# Side-chain changes in a minibinder against POP5

The target is the ribonuclease P/MRP protein subunit POP5 from Taphrinales.

Target sequence: MVRLKNRYILFEVLHPSTEVLSISQRQLVDMLRDEVALNFGKHGSGLLASSLHLKYYSSMTGRGILQADRAHYRLAWAALTYLKLPGQHRVSNEAIGPVIKVLGISGTIRKAEERLISVDQHQLFIQG

Starting binder sequence: HEEESEELIEEQVKSVSEIIRNDLKLFENMPGKKLPHNFELDVLDKNGEKKTVNVEIKVSSEKEVDKEIEKLRAKLLEAAQ

Folding the sequences together gives this model.
């Protein structure tokens, strides 16, 4: 069996003005699927959607690791960037809702996990 | 060949444990809140074929982490058969 090269996108869902609200893994996957369909249309959107795997997600931190094949990872990156997260804002006069920030891209899941841990440890240091 | 499967399982268990413990430290001032950590993990079965295991882990304390990690190890070992 031939082993395809993958890319691993570490990302974080940021909640800029809210109490602790979370987006579930199911909601996130559904929204990513919809975003791919909307923004990349008929041109291989089905193949891209089937190649995306959410390897890790925590609704507590909003951090996750998205696997995409090497040929399409820039499209996966774009889908994360354009993603509109519904129902997570509290209101007011600002056009603010949850946003996704890409923290890094790695060639292996291990490197993505190490980066995730490093981000957590850095945040702990600042808080302390 | 079984050694490779066991090494992959231990590597993943270690990574999962470290990720979850760090998250607990970040949220130690929010006790009682349990939100899931979702992992899609791969193991090699006895035929060398990849099996995908989806797990959801909820913990609110480090004591619970050890228990959940042992359950994860057992689930990965079962999938590798």
């Amino acid at each position: 069996m031939v082993r395809l090269k993958n890319r691993y996108i570490l990302f974080e869902v940021l909640h800029p003005s809210t109490e602790v609200l979370s987006i579930s893994q199911r909601q996130l996957v559904d929204m990513l699927r919809d975003e791919v369909a909307l923004n990349f249309g008929k041109h291989g959107s089905g193949l891209l959607a089937s190649s995306l795997h959410l390897k890790y997600y925590s609704s507590m931190t909003g951090r996750g690791i998205l696997q995409a094949d090497r040929a399409h990872y820039r499209l996966a990156w774009a889908a994360l960037t354009y993603l509109k997260l519904p129902g997570q804002h509290r209101v007011s006069n600002e056009a603010i809702g949850p946003v996704i920030k890409v923290l890094g891209i790695s060639g292996t899941i291990r490197k993505a996990e190490e980066r995730l841990i490093s981000v957590d440890q850095h945040q702990l240091f600042i808080q302390g | 060949h079984e050694e490779e499967s066991e090494e992959l399982i231990e590597e993943q268990v270690k990574s999962v444990s470290e990720i979850i413990r760090n998250d607990l430290k970040l949220f130690e001032n929010m006790p009682g809140k349990k939100l899931p950590h979702n992992f899609e993990l791969d193991v090699l079965d006895k035929n060398g074929e990849k099996k995908t295991v989806n797990v959801e882990i909820k913990v609110s304390s480090e004591k619970e982490v050890d228990k959940e990690i042992e359950k994860l190890r057992a689930k990965l070992l079962e999938a590798a058969q």

All structures and binding outcomes below were computed, and none was measured.

## 1. His37→Trp

With His37→Trp, the binder was predicted to bind more weakly than the parent sequence. His37, on the binder's first strand, lay against target Tyr56 and Ser58. Tryptophan kept both neighbors and reached target Met60, but binder Asn22 lost touch with target Asp120. The larger ring may have shifted the fit elsewhere, and the change was dropped.

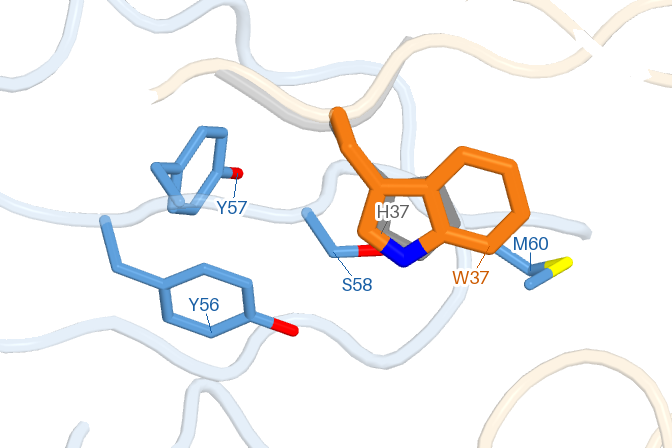
His37→Trp near target Tyr56, Ser58 and Met60, with the old side chain gray, the new one orange and target residues blue. Throughout, dashed lines are the polar contacts of just the one model drawn; some don't hold up in repeat predictions, and the text doesn't count them.

## 2. Leu26→Ile

Predicted affinity after Leu26→Ile was essentially unaltered. From the binder's first helix, leucine touched target Asp120, Gln123 and Leu124, and isoleucine gave up Gln123. Elsewhere, binder Pro36 gained a backbone hydrogen bond to target Ser58, while binder Asn22 left Asp120. Either hydrophobic isomer seemed adequate, and leucine stayed.

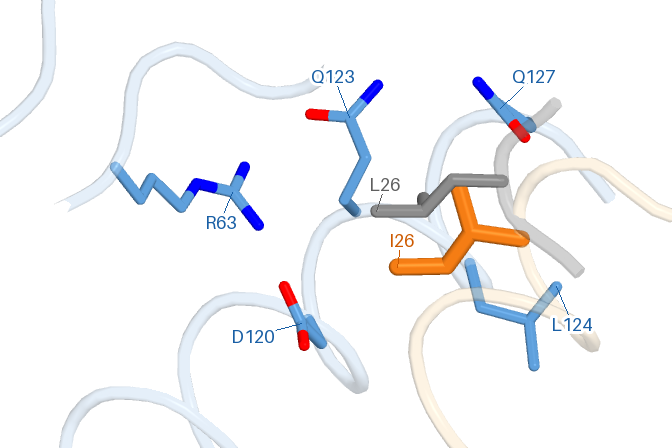
Leu26→Ile with target Asp120, Gln123 and Leu124.

## 3. Pro36→Glu + His37→Phe

Next came Pro36→Glu + His37→Phe, which hurt modelled binding. Binder position 36 only grazed target Tyr57, Ser58 and Ser59, as either proline or glutamate. Phe37 retained target Ser58 but lost the histidine's contact with Tyr56. That loss could have mattered, as could removing proline's backbone constraint. Neither change was kept.

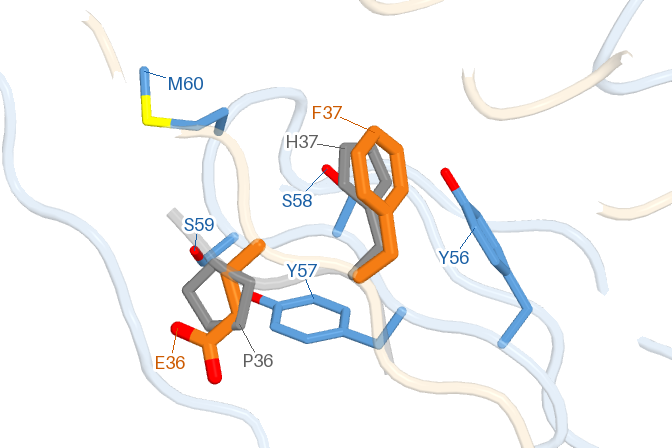
Pro36→Glu + His37→Phe beside the target stretch from Tyr56 to Met60.

## 4. Glu18→Leu + Glu40→Asp

When Glu18→Leu + Glu40→Asp was tried, binding dropped sharply, per the model. Binder Glu18, in the first helix, had rested against target Ile117. Binder Glu40, in the first strand, had hydrogen-bonded to target His53 and held Lys55 through backbone hydrogen bonds and a salt bridge. The variant could not be placed reliably on the target, leaving no new contacts to explain the drop. It was discarded.

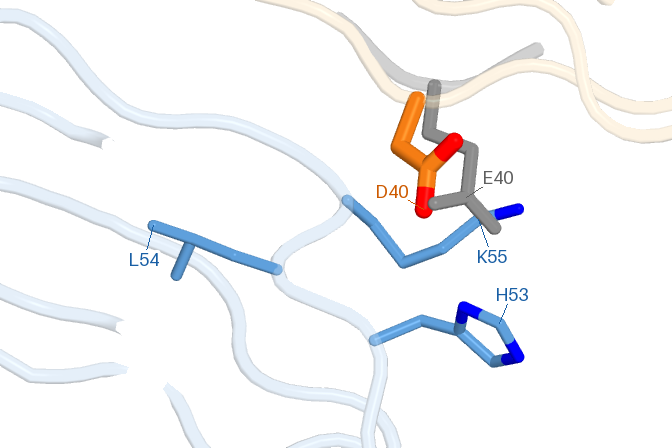
Glu40→Asp with target His53, Leu54 and Lys55.

## 5. Asn22→Leu

Once the binder acquired Asn22→Leu, the complex was predicted to be more stable. Asparagine at this helix position had touched only target Asp120, whereas leucine also met Ile117 and Gln121. A nonpolar residue probably suited the spot because it could sit against the target helix without burying an amide that needs hydrogen-bond partners. This variant became the parent sequence.

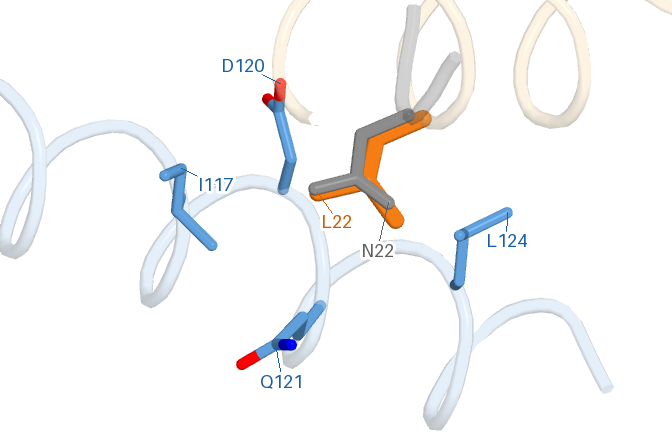
Asn22→Leu among target Ile117, Asp120 and Gln121.

## 6. Ile19→Thr

The interaction made by the Ile19→Thr variant lost much of its predicted strength. Binder Ile19 had reached from the first helix to both the target's strand residue Tyr56 and its helix residues Leu116 and Ile117. Threonine kept only Tyr56, and binder Glu40 lost its salt bridge to target Lys55. A smaller, polar side chain likely left this hydrophobic patch underfilled, and isoleucine was retained.

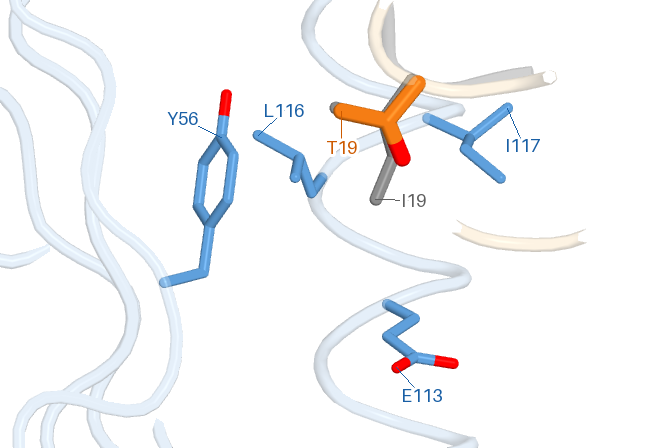
Ile19→Thr facing target Tyr56, Leu116 and Ile117.

## 7. Leu35→Ile + Asn38→Phe

The binder carrying Leu35→Ile + Asn38→Phe was computed to bind more strongly than the parent sequence. On the binder's strand, Ile35 kept target Met60 but let go of Ser59, and nearby Lys33 now reached Met60 too. Like asparagine, Phe38 touched target Gln25 and paired its backbone with Tyr57. The ring may have covered Gln25 better, or both residues may have favored the strand shape, but their contributions could not be separated. Both entered the parent sequence.

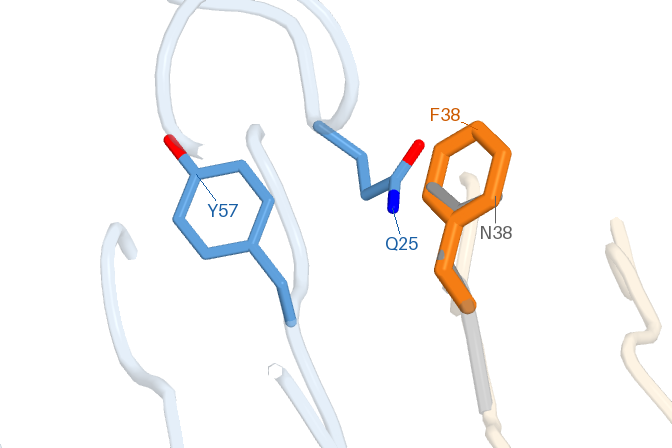
Asn38→Phe with target Gln25 and Tyr57.

## 8. Ser15→Trp + Leu22→Asn

For Ser15→Trp + Leu22→Asn, predicted affinity was compromised. Binder Ser15 had hydrogen-bonded to target Glu113, while tryptophan spread across Lys55, Tyr56, Ile109 and Glu113. Asn22 hydrogen-bonded to target Asp120 but lost Gln121.

Along the same binder helix, Glu18 and Ile19 left target Ile117, and Lys25 left Leu124. Like charges also met, with binder Lys14 near target Arg110 and binder Glu18 near target Glu113. The bulky ring may have displaced the helix, although undoing the earlier gain at position 22 could also account for the result. The pair was rejected.

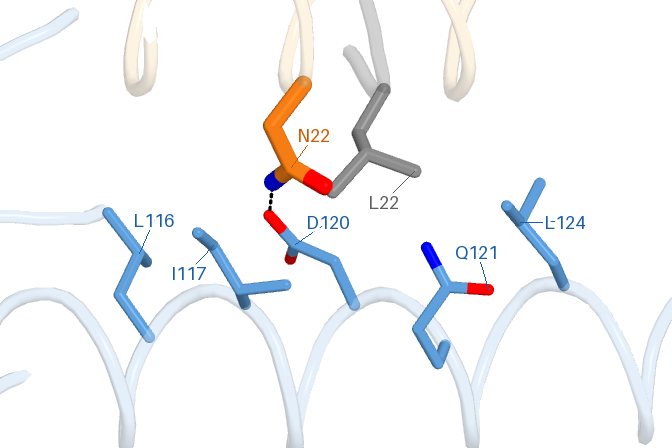
Leu22→Asn with target Ile117, Asp120 and Gln121.

## 9. Glu40→Ser

Consider Glu40→Ser, which left modelled binding about where it was. Serine lost the contacts with target His53 and the salt bridge to Lys55, but kept the backbone hydrogen bonds to Lys55. Binder Phe38 also picked up target Leu54. This suggested that strand pairing mattered more here than the exposed charge. Glu40 remained in the parent sequence.

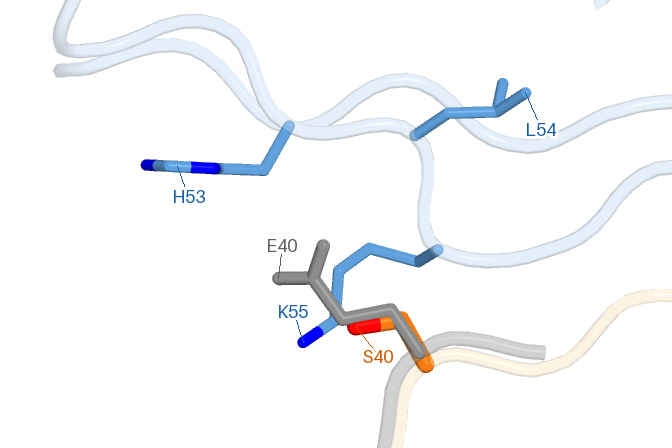
Glu40→Ser alongside target His53, Leu54 and Lys55.

## 10. Phe39→Asp

With Phe39→Asp, binding fell steeply in the model. The binder's phenylalanine had rested against target Tyr56, whereas aspartate scarcely reached Tyr56 or Lys55. A short, charged group was presumably a poor substitute for an aromatic ring beside the tyrosine, and aspartate also tends to disfavor strands. Phenylalanine stayed.

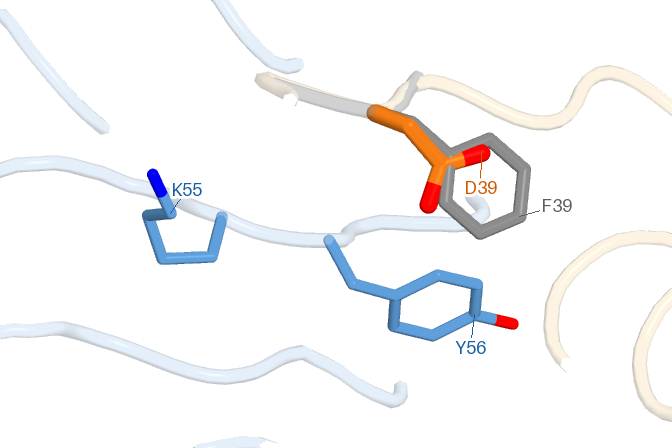
Phe39→Asp next to target Lys55 and Tyr56.

## 11. Lys33→Leu

Given Lys33→Leu, the complex was expected to be about as stable as before. Both residues touched target Met60 from the loop ahead of the binder's first strand. Lysine's hydrocarbon stem probably already supplied the nonpolar contact that leucine offered, and the change was not adopted.

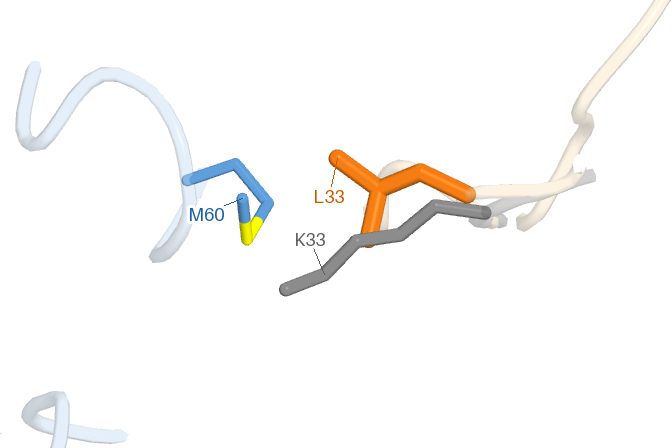
Lys33→Leu beside target Met60.

## 12. Ser15→Asp + Phe38→Met

The Ser15→Asp + Phe38→Met variant made a far weaker predicted interaction than the parent sequence. Binder Ser15 had hydrogen-bonded to target Glu113, and binder Phe38 had met target Gln25 while pairing with Tyr57. No trustworthy binding geometry emerged for the variant. Repulsion between Asp15 and Glu113 was a plausible cause, but loss of the ring could not be excluded. Neither change went forward.

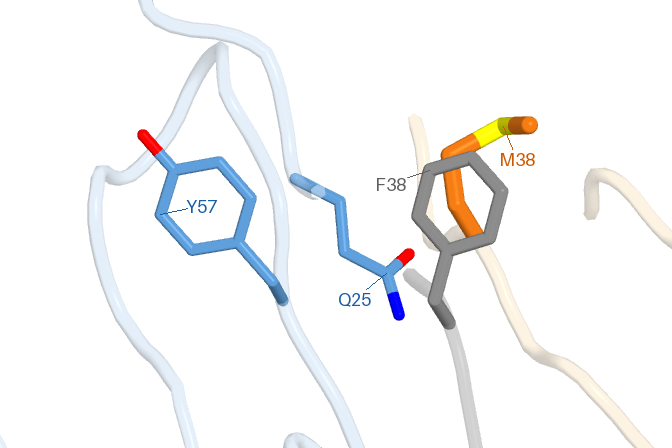
Phe38→Met with target Gln25 and Tyr57.

## 13. Leu22→Ala

The Leu22→Ala binder was predicted to bind about as strongly as the parent sequence. Alanine kept target Asp120 but lost Ile117 and Gln121. Binder Glu18 also left Ile117, while binder His37 gained a hydrogen bond to target Tyr56. Leucine's earlier advantage therefore may have come more from replacing a polar amide than from its extra reach. Leu22 was kept.

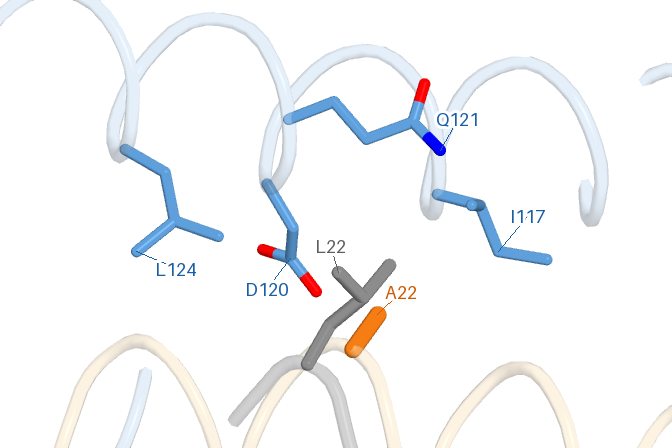
Leu22→Ala opposite target Ile117, Asp120 and Gln121.

## 14. Glu18→Asp + Asp42→Arg

Computed affinity for Glu18→Asp + Asp42→Arg was severely compromised. The shorter binder Asp18 hardly reached target Ile117. On the binder's strand, Asp42 had formed a salt bridge with target Lys55, and arginine put a positive charge beside that lysine instead. Turning attraction into repulsion was a likely contributor, though the weakened helix contact may have shared the blame. Both changes were dropped.

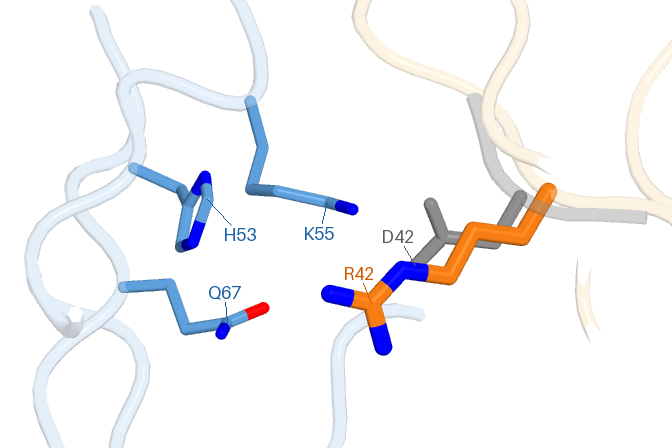
Asp42→Arg near target His53, Lys55 and Gln67.

## 15. Ile19→Thr

Back to Ile19→Thr, now in a parent sequence containing Leu22, Ile35 and Phe38: it badly hurt predicted binding. Isoleucine had touched target Tyr56, Glu113, Leu116 and Ile117, and threonine again held only Tyr56. Binder Lys33 also lost target Met60, and binder Pro36 lost its backbone hydrogen bond to Ser58. The gains elsewhere apparently could not replace this hydrophobic anchor, so Ile19 stayed.

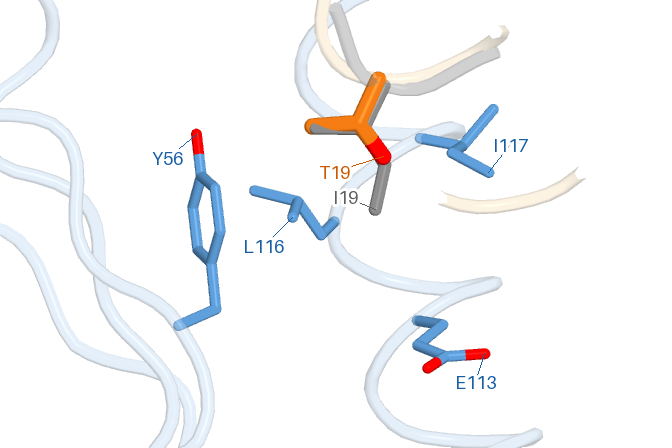
Ile19→Thr with target Tyr56, Glu113, Leu116 and Ile117.

## 16. Asp23→Asn

When Asp23→Asn was tried, binding rose, according to the model. Asp23, in the binder's helix, had hydrogen-bonded to target Tyr56 and touched Thr61, but sat close to the negatively charged Asp120. Asparagine gave up those contacts and hydrogen-bonded to Asp120 itself. Binder His37 now bonded to Tyr56, and the backbone of binder Leu26 bonded to target Gln127.

The amide probably helped by turning a repulsion into a hydrogen bond with almost no change in size. This variant became the parent sequence.

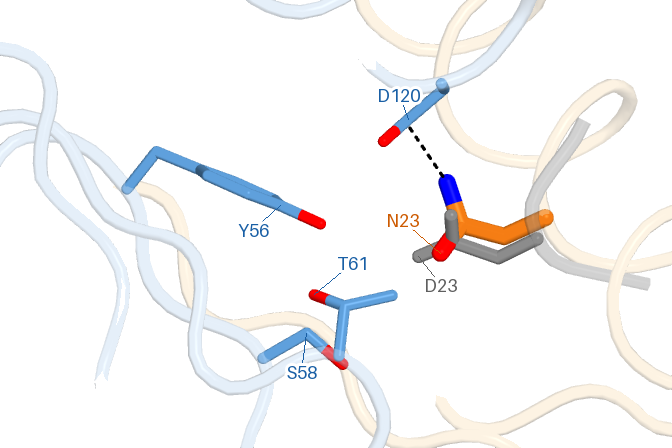
Asp23→Asn among target Tyr56, Thr61 and Asp120.

## 17. Leu22→Gln + Phe38→Tyr

On acquiring Leu22→Gln + Phe38→Tyr, the binder was expected to form a less stable complex. Gln22 kept target Ile117 and Asp120 but lost Gln121, while Tyr38 had the same partners as phenylalanine. Binder Asn23 switched its hydrogen bond from target Asp120 to Tyr56, and the His37 and Leu26 hydrogen bonds gained in the previous variant disappeared. Binder Ile19 picked up target Glu113.

The result fitted a preference against amides at position 22, though the tyrosine hydroxyl was not tested alone. The parent sequence stood.

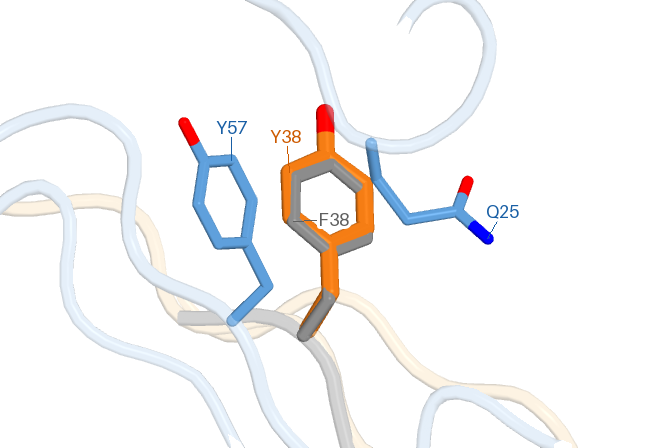
Phe38→Tyr with target Gln25 and Tyr57.

## 18. Leu26→Ser + Glu40→Asp

The interaction made by the Leu26→Ser + Glu40→Asp variant lost predicted strength against the parent sequence. Binder Ser26 kept the backbone hydrogen bond to target Gln127 but lost leucine's contacts with Asp120, Gln123 and Leu124. Binder Asp40 preserved the backbone bonds and salt bridge to target Lys55 but no longer reached His53. Since Ser40 had lost His53 without a clear penalty, position 26 was the likelier cause, though aspartate may have carried its own cost. Neither change was kept.

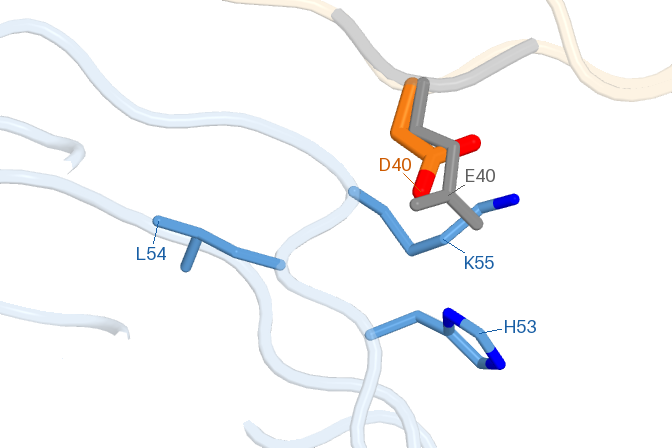
Glu40→Asp beside target His53, Leu54 and Lys55.

## The best design and what POP5 favors

The best design came from variant 16 and carried Asn22→Leu + Asp23→Asn + Leu35→Ile + Asn38→Phe. It was predicted to bind far better than the starting binder, with a confidently modelled interface.

Final binder sequence: HEEESEELIEEQVKSVSEIIRLNLKLFENMPGKKIPHFFELDVLDKNGEKKTVNVEIKVSSEKEVDKEIEKLRAKLLEAAQ

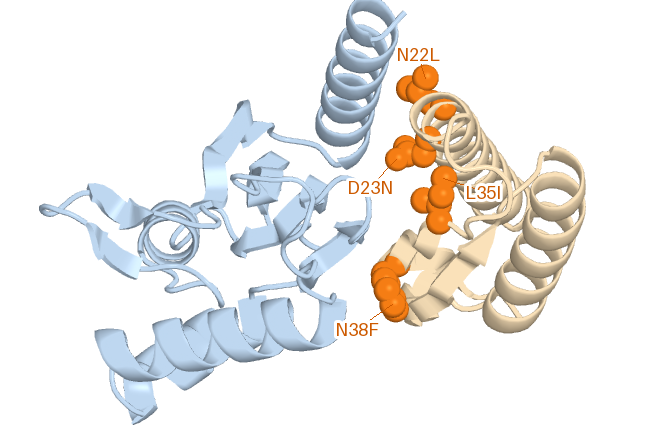
The whole final complex, with the target pale blue, the binder pale orange and side chains that differ from the start shown as orange spheres.

The predictions favored a binder that laid a helix along the target's Arg110 to Gln127 helix and paired a strand with target Lys55 and Tyr57. The clearest side-chain needs lay around target Tyr56: hydrophobic Ile19, which also reached target Leu116 and Ile117, and aromatic Phe39.

On the binder's helix, the models preferred a nonpolar residue at 22, where leucine and alanine performed alike, a neutral hydrogen-bond donor at 23 facing target Asp120, and leucine or isoleucine at 26 against target Leu124. Small, polar Ser15 appeared to suit target Glu113, and Glu18 reached target Ile117, though neither was changed alone.

On the binder's strand, the predictions favored His37 over tryptophan, Ile35 and Phe38 as a pair, and probably an acidic residue at 42 facing target Lys55. Position 40 tolerated serine with its backbone pairing intact, and loop position 33 accepted lysine or leucine.

Above all, the predictions argued against small polar or charged replacements at binder positions 19 and 39. They also disfavored a negative charge beside target Asp120 and, less certainly, a negative charge beside Glu113 or a positive one beside Lys55.